Binder swaps against a HEAT repeat domain-containing protein from Enterobacterales

Target sequence: MDDEKLHTYLKAIGMGCFVTYYSKFANSTISRADLIELLHTQEGYTEKSCGSRTSKARAIISAGASEEALRLIIASNRVNDDLRDEARKLLMKIFP

Starting binder: NLEVTEEMVDSPTFRRGMILDAYEQALEDTGSPEEALEAAREMREFMEQHPELAREIIREDLRNELRDLQ

This is the structural model for those sequences.
Amino acid sequence: MDDEKLHTYLKAIGMGCFVTYYSKFANSTISRADLIELLHTQEGYTEKSCGSRTSKARAIISAGASEEALRLIIASNRVNDDLRDEARKLLMKIFP
Amino acid sequence: NLEVTEEMVDSPTFRRGMILDAYEQALEDTGSPEEALEAAREMREFMEQHPELAREIIREDLRNELRDLQ
Repeated sequence: MDDEKLHTYLKAIGMGCFVTYYSKFANSTISRADLIELLHTQEGYTEKSCGSRTSKARAIISAGASEEALRLIIASNRVNDDLRDEARKLLMKIFP
Repeated sequence: NLEVTEEMVDSPTFRRGMILDAYEQALEDTGSPEEALEAAREMREFMEQHPELAREIIREDLRNELRDLQ
């Protein structure tokens, strides 16, 4: 995936959203409609926003860019320490 | 047949939406209106510097929305 596209997608998804819901986005057995409903009920995003976040997060994963995305989140000055630690744990779990 | 048109892609609605999304996501992640404003400016600048990539992103968003209606 193009680096500019990846950065833009992470901004549109939200780094916290990508990390928190990564296992759901990566699970191909969960439908797009179910992910939209999950994000809408859990976070209160609009349905349009839930659709956009889901599509972009799944595009990152399908492109094999998940490791790069997580490393960008870990390096970001726009994440707090708790989210950064969560991203580190996820990275080590999936890409040991 | 509902199809994505370039008139839809060129509409300011989706560009404004992406900028607003960048603001809201950065505010969510940082709790800082200053960081949220900077993220919005970066998204606007991205669209100005990479207009064809921005159009591709908007086009994909529109395809997903149309799929959801069917």

All structures and binding effects here are computed estimates, still to be confirmed by experiment.

1. Q: Does L53F strengthen predicted binding to the target? A: No, it gets far weaker. L53, on binder helix 4, rests against target K5, while the mutant cannot be placed reliably on the target. The aromatic ring may fit poorly where leucine sits. The starting design remains the incumbent, the best so far.

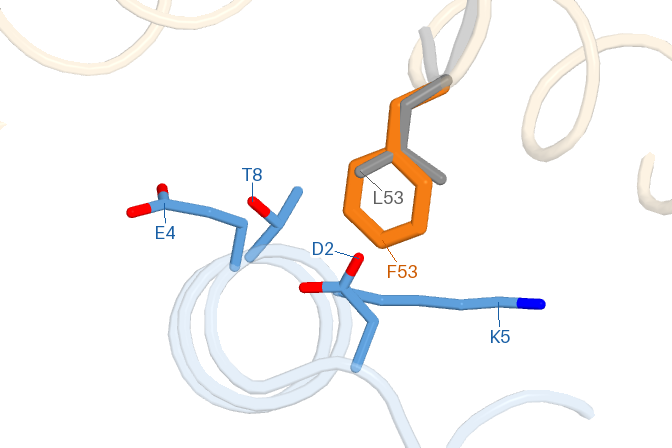
L53F overlaid on the earlier pose, with the old side chain gray, the new one orange and target D2, E4, K5 and T8 blue. Here and below, any dashes link polar atoms that lie close in one sampled model; a bond that most other predictions lack is treated as absent in the text.

2. Q: Following P12A/L53E, how does the binder compare with the incumbent? A: It is predicted to bind far worse and is dropped. Binder P12, on helix 2, has no stable target contact, whereas L53 touches target K5. Losing leucine's nonpolar packing could be responsible, but the mutant has no dependable pose and neither swap is isolated.

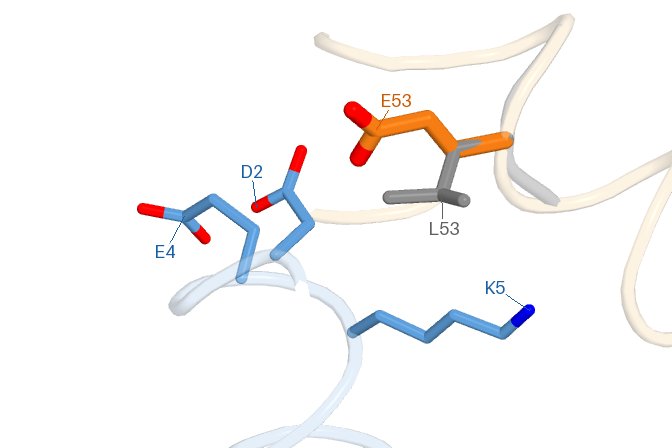
L53E overlaid on the earlier pose, near target D2, E4 and K5.

3. Q: Is E65W neutral for predicted binding? A: No, it is beneficial, and the mutant becomes the incumbent. On binder helix 4, tryptophan gives up glutamate's salt bridge to target K48 but still packs there, perhaps because a broad ring suits lysine's hydrocarbon stem. Binder D61 gains a hydrogen bond to target S52, while binder Q25 loses its hydrogen bond to target R53 and binder E28 its packing against target Y45.

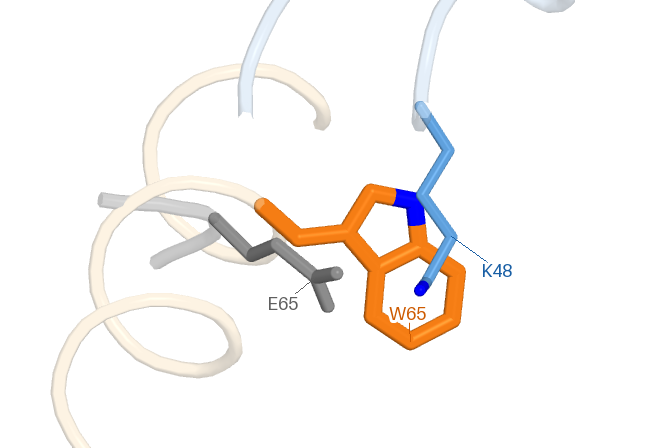
E65W beside target K48.

4. Q: Does D29F/H50N strengthen modelled binding? A: No, it gets far weaker, so the incumbent stays. Binder D29, on helix 2, hydrogen-bonds to the backbone of target M15 and G16, and binder loop residue H50 touches target E4. The mutant finds no convincing placement. Phenylalanine cannot make aspartate's hydrogen bonds, a plausible cost, though either swap could contribute.

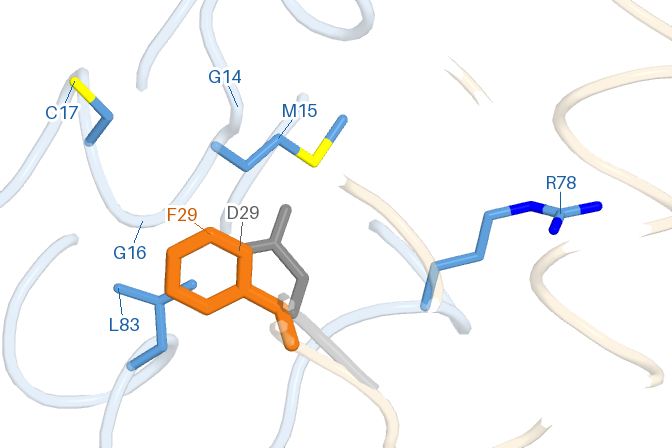
D29F near target G14, M15, G16 and R78.

5. Q: Following F46Y, how does the binder compare with the incumbent? A: It is predicted to bind far worse, so F46 stays. On binder helix 3, phenylalanine lies against target T8. Tyrosine touches both target T8 and E4, but binder E42 stops packing against target K11. The added hydroxyl may be awkward to accommodate, although the contacts hardly explain so large a loss.

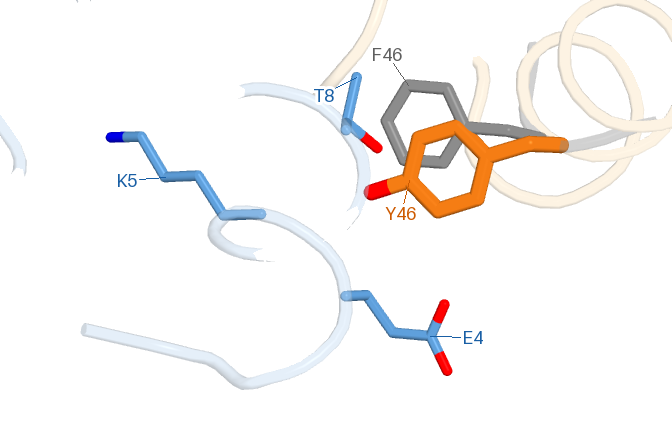
F46Y beside target E4, K5 and T8.

6. Q: Is E28G neutral for computed binding? A: No, it is strongly detrimental and is discarded. Binder E28 forms a salt bridge with target R53, while glycine makes no lasting contact. Losing the charge pair probably matters, and glycine's flexibility may also loosen binder helix 2.

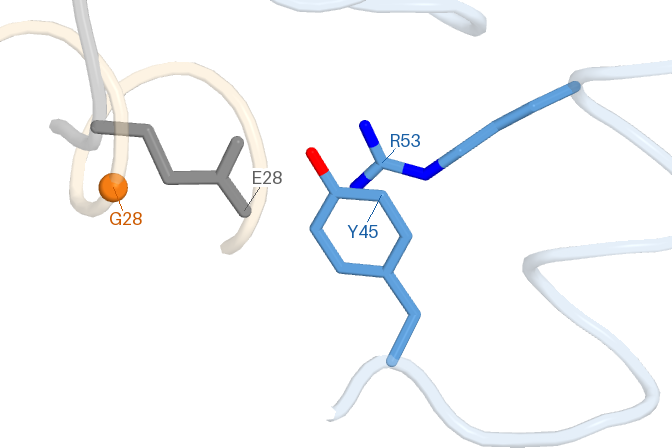
E28G near target Y45 and R53.

7. Q: Does F14L/D29L strengthen predicted binding? A: No, it gets far weaker, and the incumbent stands. On binder helix 2, F14 only grazes target K48, while D29 hydrogen-bonds to the backbone of target M15 and G16. No reliable pose emerges. Both mutants with a nonpolar residue at 29 fare badly, suggesting a need for polarity, but each carries a second swap.

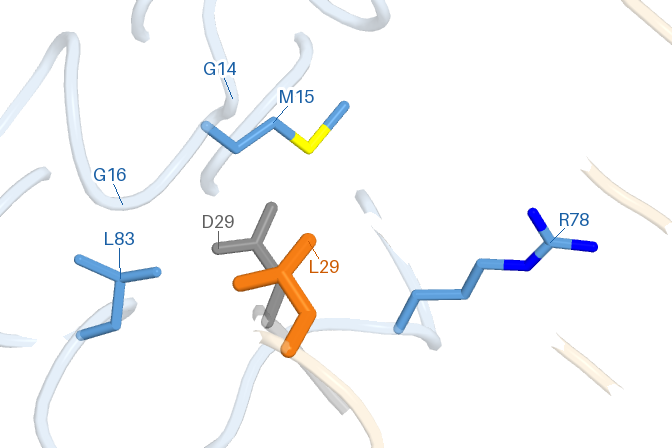
D29L near target G14, M15, G16 and R78.

8. Q: Following Q25W, how does the binder compare with the incumbent? A: It is expected to bind far worse and is set aside. Q25, on binder helix 2, nestles against target A12, G14 and R53 and hydrogen-bonds to the A12 backbone. The mutant's placement is uncertain, possibly because tryptophan is too bulky for this niche.

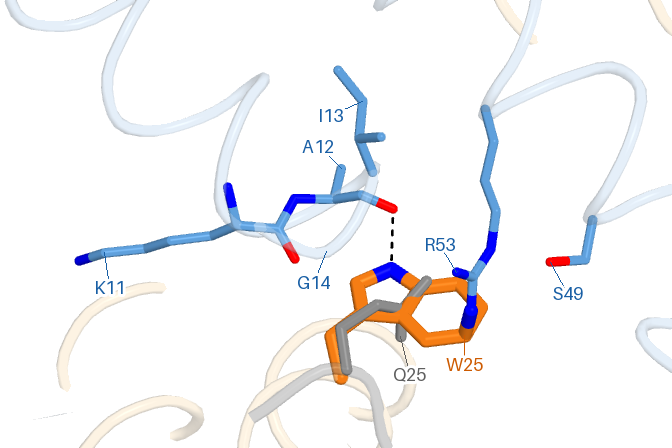
Q25W among target A12, G14, S49 and R53.

9. Q: Is A39R/H50Y neutral for predicted binding? A: No, it is beneficial, and both swaps carry forward. On binder helix 3, A39 only brushes target K11 and R78, whereas arginine lies along K11 and hydrogen-bonds to its backbone. Binder Y50 keeps histidine's contact with target E4. Binder D21 gains a salt bridge to target K48, and binder Q25 trades its bond to target A12 and packing against G14 and R53 for hydrogen bonds to target S52 and R53. Arginine's reach may help, but the swaps' effects cannot be separated.

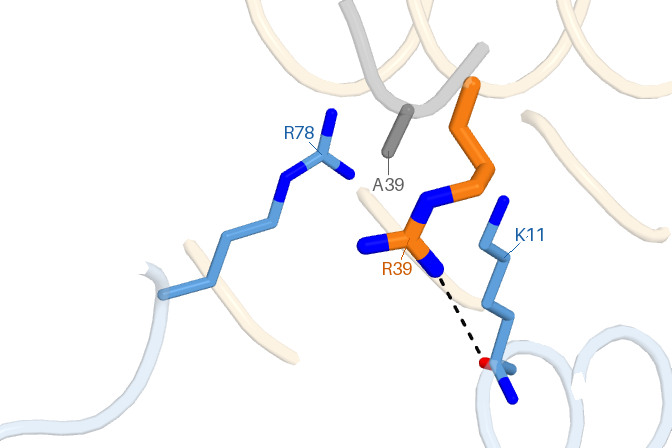
A39R beside target K11 and R78.

10. Q: Does L53S strengthen modelled binding? A: No, it gets far weaker, so leucine stays. Binder L53 now sits against target D2. Serine hydrogen-bonds to that residue instead, and binder R39 loses its packing against target K11. A small polar group seems a poor substitute for leucine's nonpolar surface.

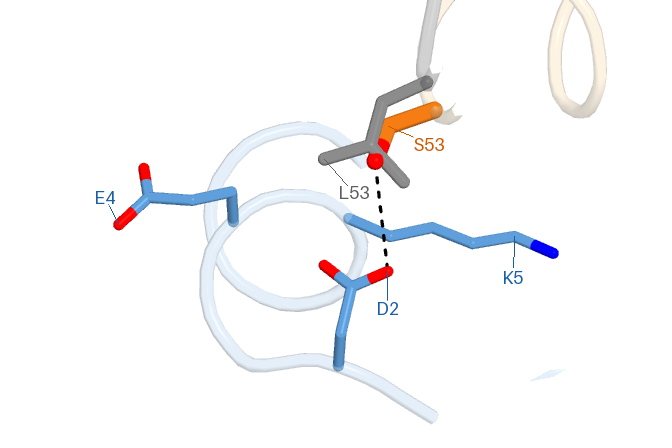
L53S near target D2, E4 and K5.

11. Q: Following Q25H, how does the binder compare with the incumbent? A: It is predicted to bind better and takes over. Glutamine touches target A12 and hydrogen-bonds to target S52. Histidine instead bonds to target S49 and the A12 backbone and packs against target S49 and R53, keeping a backbone hydrogen bond with R53. Binder N64 also gains a hydrogen bond to target S55. A compact polar ring may fill this niche without tryptophan's bulk.

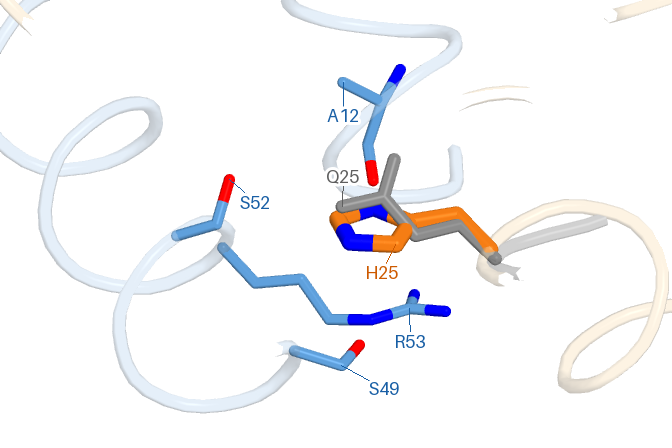
Q25H among target A12, S49, S52 and R53.

12. Q: Is I58L/R63E neutral for computed binding? A: No, it is beneficial, and both swaps join the incumbent. Neither position on binder helix 4 contacts the target consistently, before or after. Packing is lost between binder M43 and target T8, and between binder E56 and target K5. The contacts do not explain this gain.

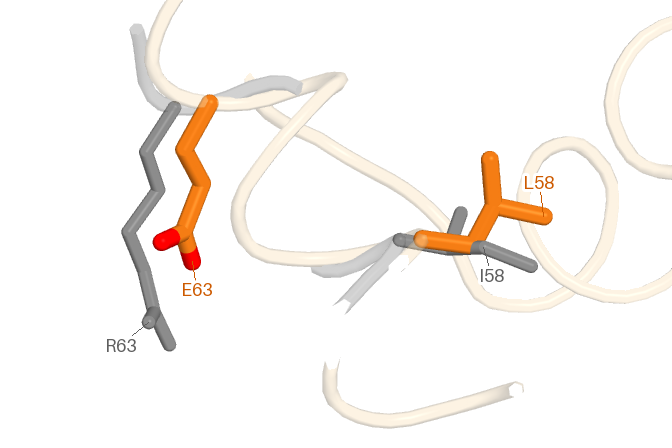
I58L/R63E, with no target residue close enough to draw.

13. Q: Does E28V/D61T strengthen predicted binding? A: No, it gets far weaker, and neither swap is kept. Binder E28 touches target Y45, hydrogen-bonds to target S49 and the T46 backbone, and pairs with target R53. Valine retains only the Y45 contact. On binder helix 4, threonine reduces D61's salt bridge with target K56 to a glancing touch. Binder H25 also loses its backbone bond with target R53, and binder R39 its packing against target K11. Removing acids from this basic surface probably hurts, though each swap's share is unknown.

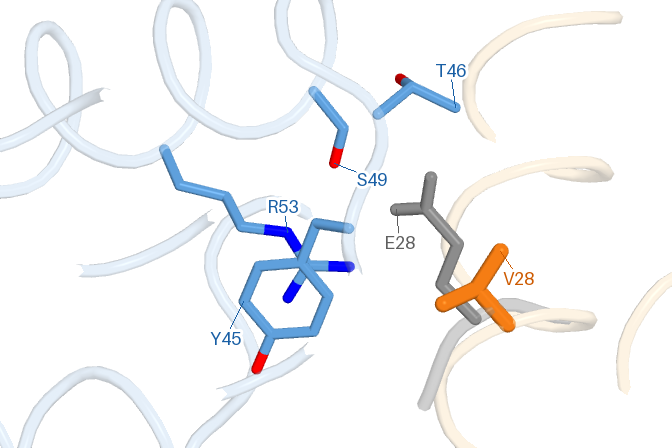
E28V near target Y45, T46, S49 and R53.

14. Q: Following L53Y/D61Y, how does the binder compare with the incumbent? A: It is predicted to bind far worse and is dropped. Binder L53 rests against target E4 and K5, whereas Y53 touches and hydrogen-bonds to target D2. Binder Y61 forfeits the salt bridge to target K56 and merely skims target K48, and binder F46 comes away from target T8. Displaced packing, lost charge or both may be responsible.

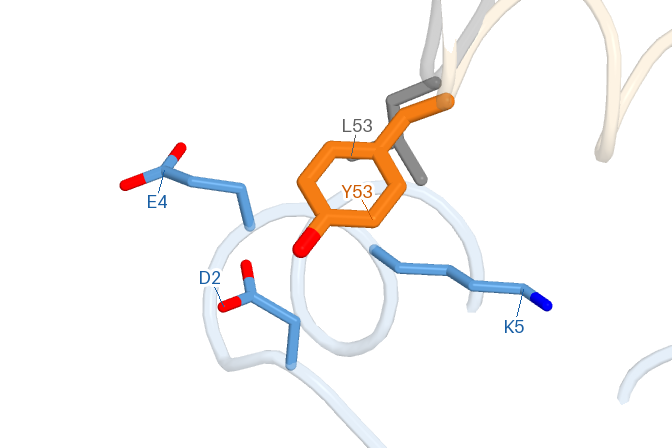
L53Y near target D2, E4 and K5.

15. Q: Is R67Y neutral for modelled binding? A: Yes, about neutral, so the incumbent stays. On binder helix 4, R67 puts a positive charge near target R32. Tyrosine removes that charge and packs against R32, with no clear benefit. Any repulsion may be mild so near the binder's end.

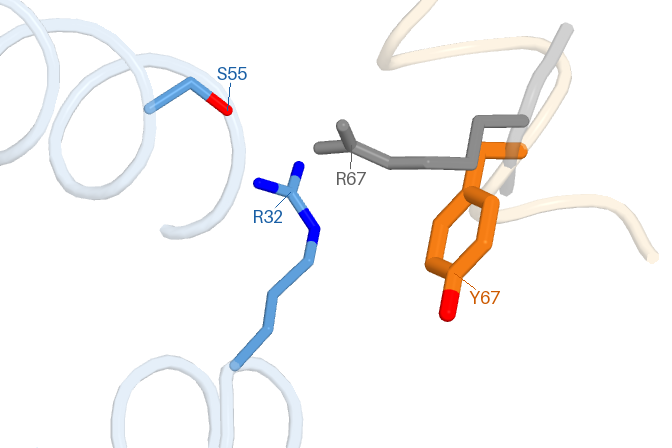
R67Y beside target R32 and S55.

16. Q: Does L53F strengthen the present incumbent's predicted binding? A: No, it gets far weaker, and leucine is retained. Phenylalanine lies against target D2 in place of leucine's contacts with target E4 and K5. As in the first mutant, being nonpolar is apparently insufficient without leucine's size and shape.

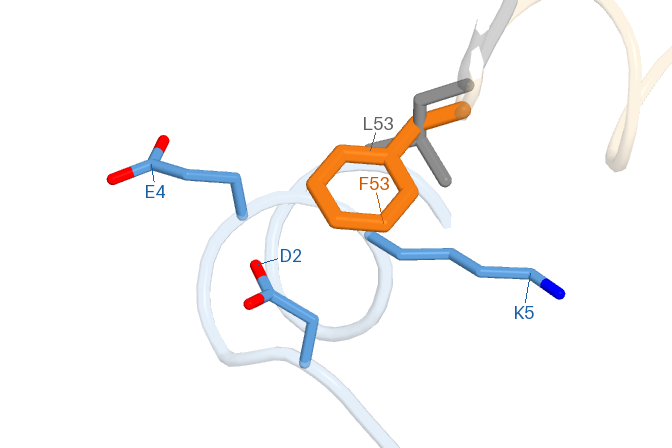
L53F near target D2, E4 and K5.

17. Q: Following R41F, how does the binder compare with the incumbent? A: It is expected to bind comparably, and R41 stays. Neither side chain at this position on binder helix 3 engages the target steadily, which probably explains why such different chemistry is tolerated.

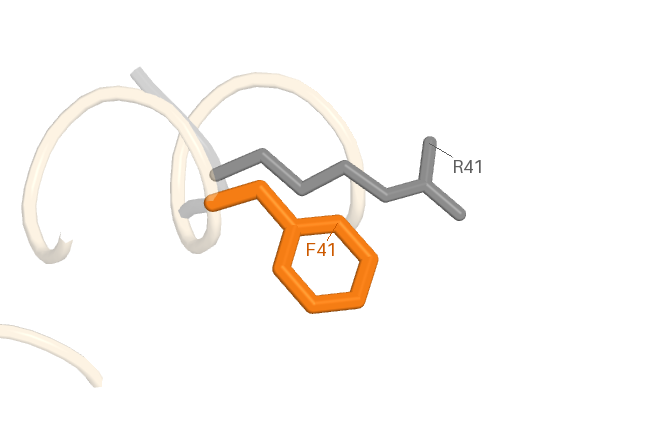
R41F, with no target residue close enough to draw.

18. Q: Is N64E neutral for predicted binding? A: Yes, roughly neutral, and it is not adopted. N64, on binder helix 4, scarcely reaches target S55. Glutamate hydrogen-bonds to it and adds packing and a salt bridge with target R32. The cost of stripping water from the charged groups may offset these contacts.

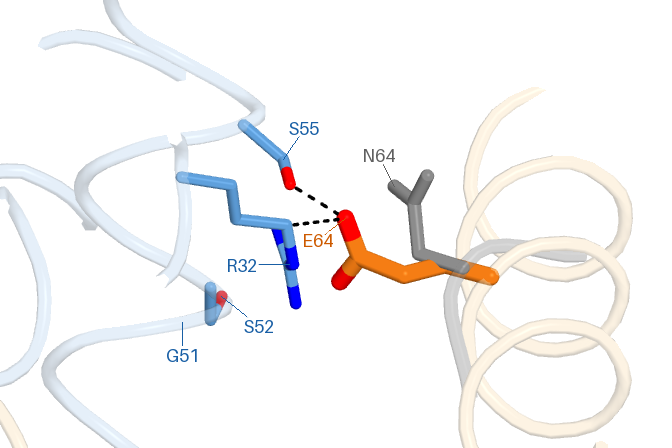
N64E near target R32, G51, S52 and S55.

19. Q: Does H25S strengthen computed binding? A: No, it gets far weaker, so histidine stays. Serine hydrogen-bonds to target R53 and the A12 backbone, but lacks histidine's bond to target S49 and its packing against S49 and R53. The binder shifts, its D29 gaining contacts with target M15 and G16, while its D21 loses the salt bridge to target K48 and its E28 the hydrogen bonds to target T46 and S49. Serine seems too small to hold the arrangement in place.

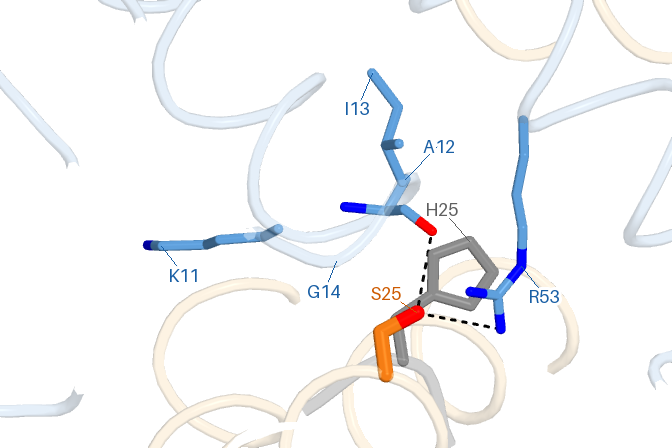
H25S, with the old binder overlaid on the new pose, near target K11, A12, G14 and R53.

The best design carries Q25H/A39R/H50Y/I58L/R63E/E65W. It is predicted to bind far better than the start, with a confidently modelled interface.

Final binder: NLEVTEEMVDSPTFRRGMILDAYEHALEDTGSPEEALERAREMREFMEQYPELAREILREDLENWLRDLQ

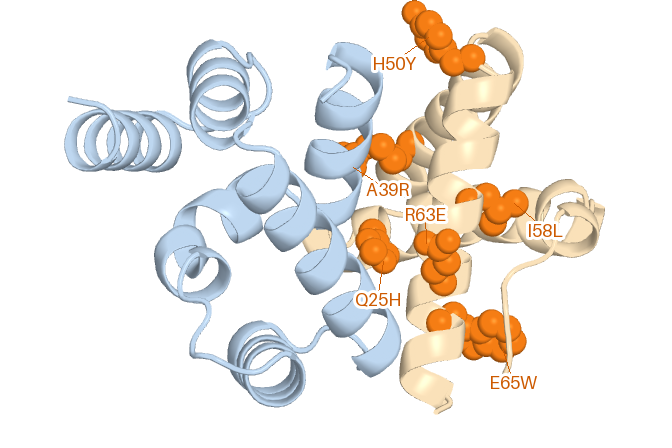
The final complex, with the target pale blue, the binder pale orange and side chains that differ from the start as orange spheres.

For this target, the predictions favor acids facing its basic residues: binder D21 at target K48, E28 and D29 at target R53, E42 at target K11, E56 and E60 at target K5, D61 at target K56, and D68 at target R32. Of these, only E28 is tested alone. They also favor histidine at binder position 25, a medium-sized polar ring among target A12, S49 and R53. Binder F46, L53 and I57 supply nonpolar packing along the target helix bearing E4, K5, T8 and Y9. Binder R39 and Y50 are favored as a pair, as are L58 and E63 without direct contact. Tryptophan is preferred to glutamate at binder position 65, although it is not among the final design's steady contacts.

The predictions argue against tryptophan or serine at binder position 25, tyrosine at 46, and aromatic or polar replacements for L53. They also disfavor removing the acid at 28 and, less certainly, those at 29 and 61. Extra contacts from binder positions 64 and 67 to target R32 bring no clear predicted gain.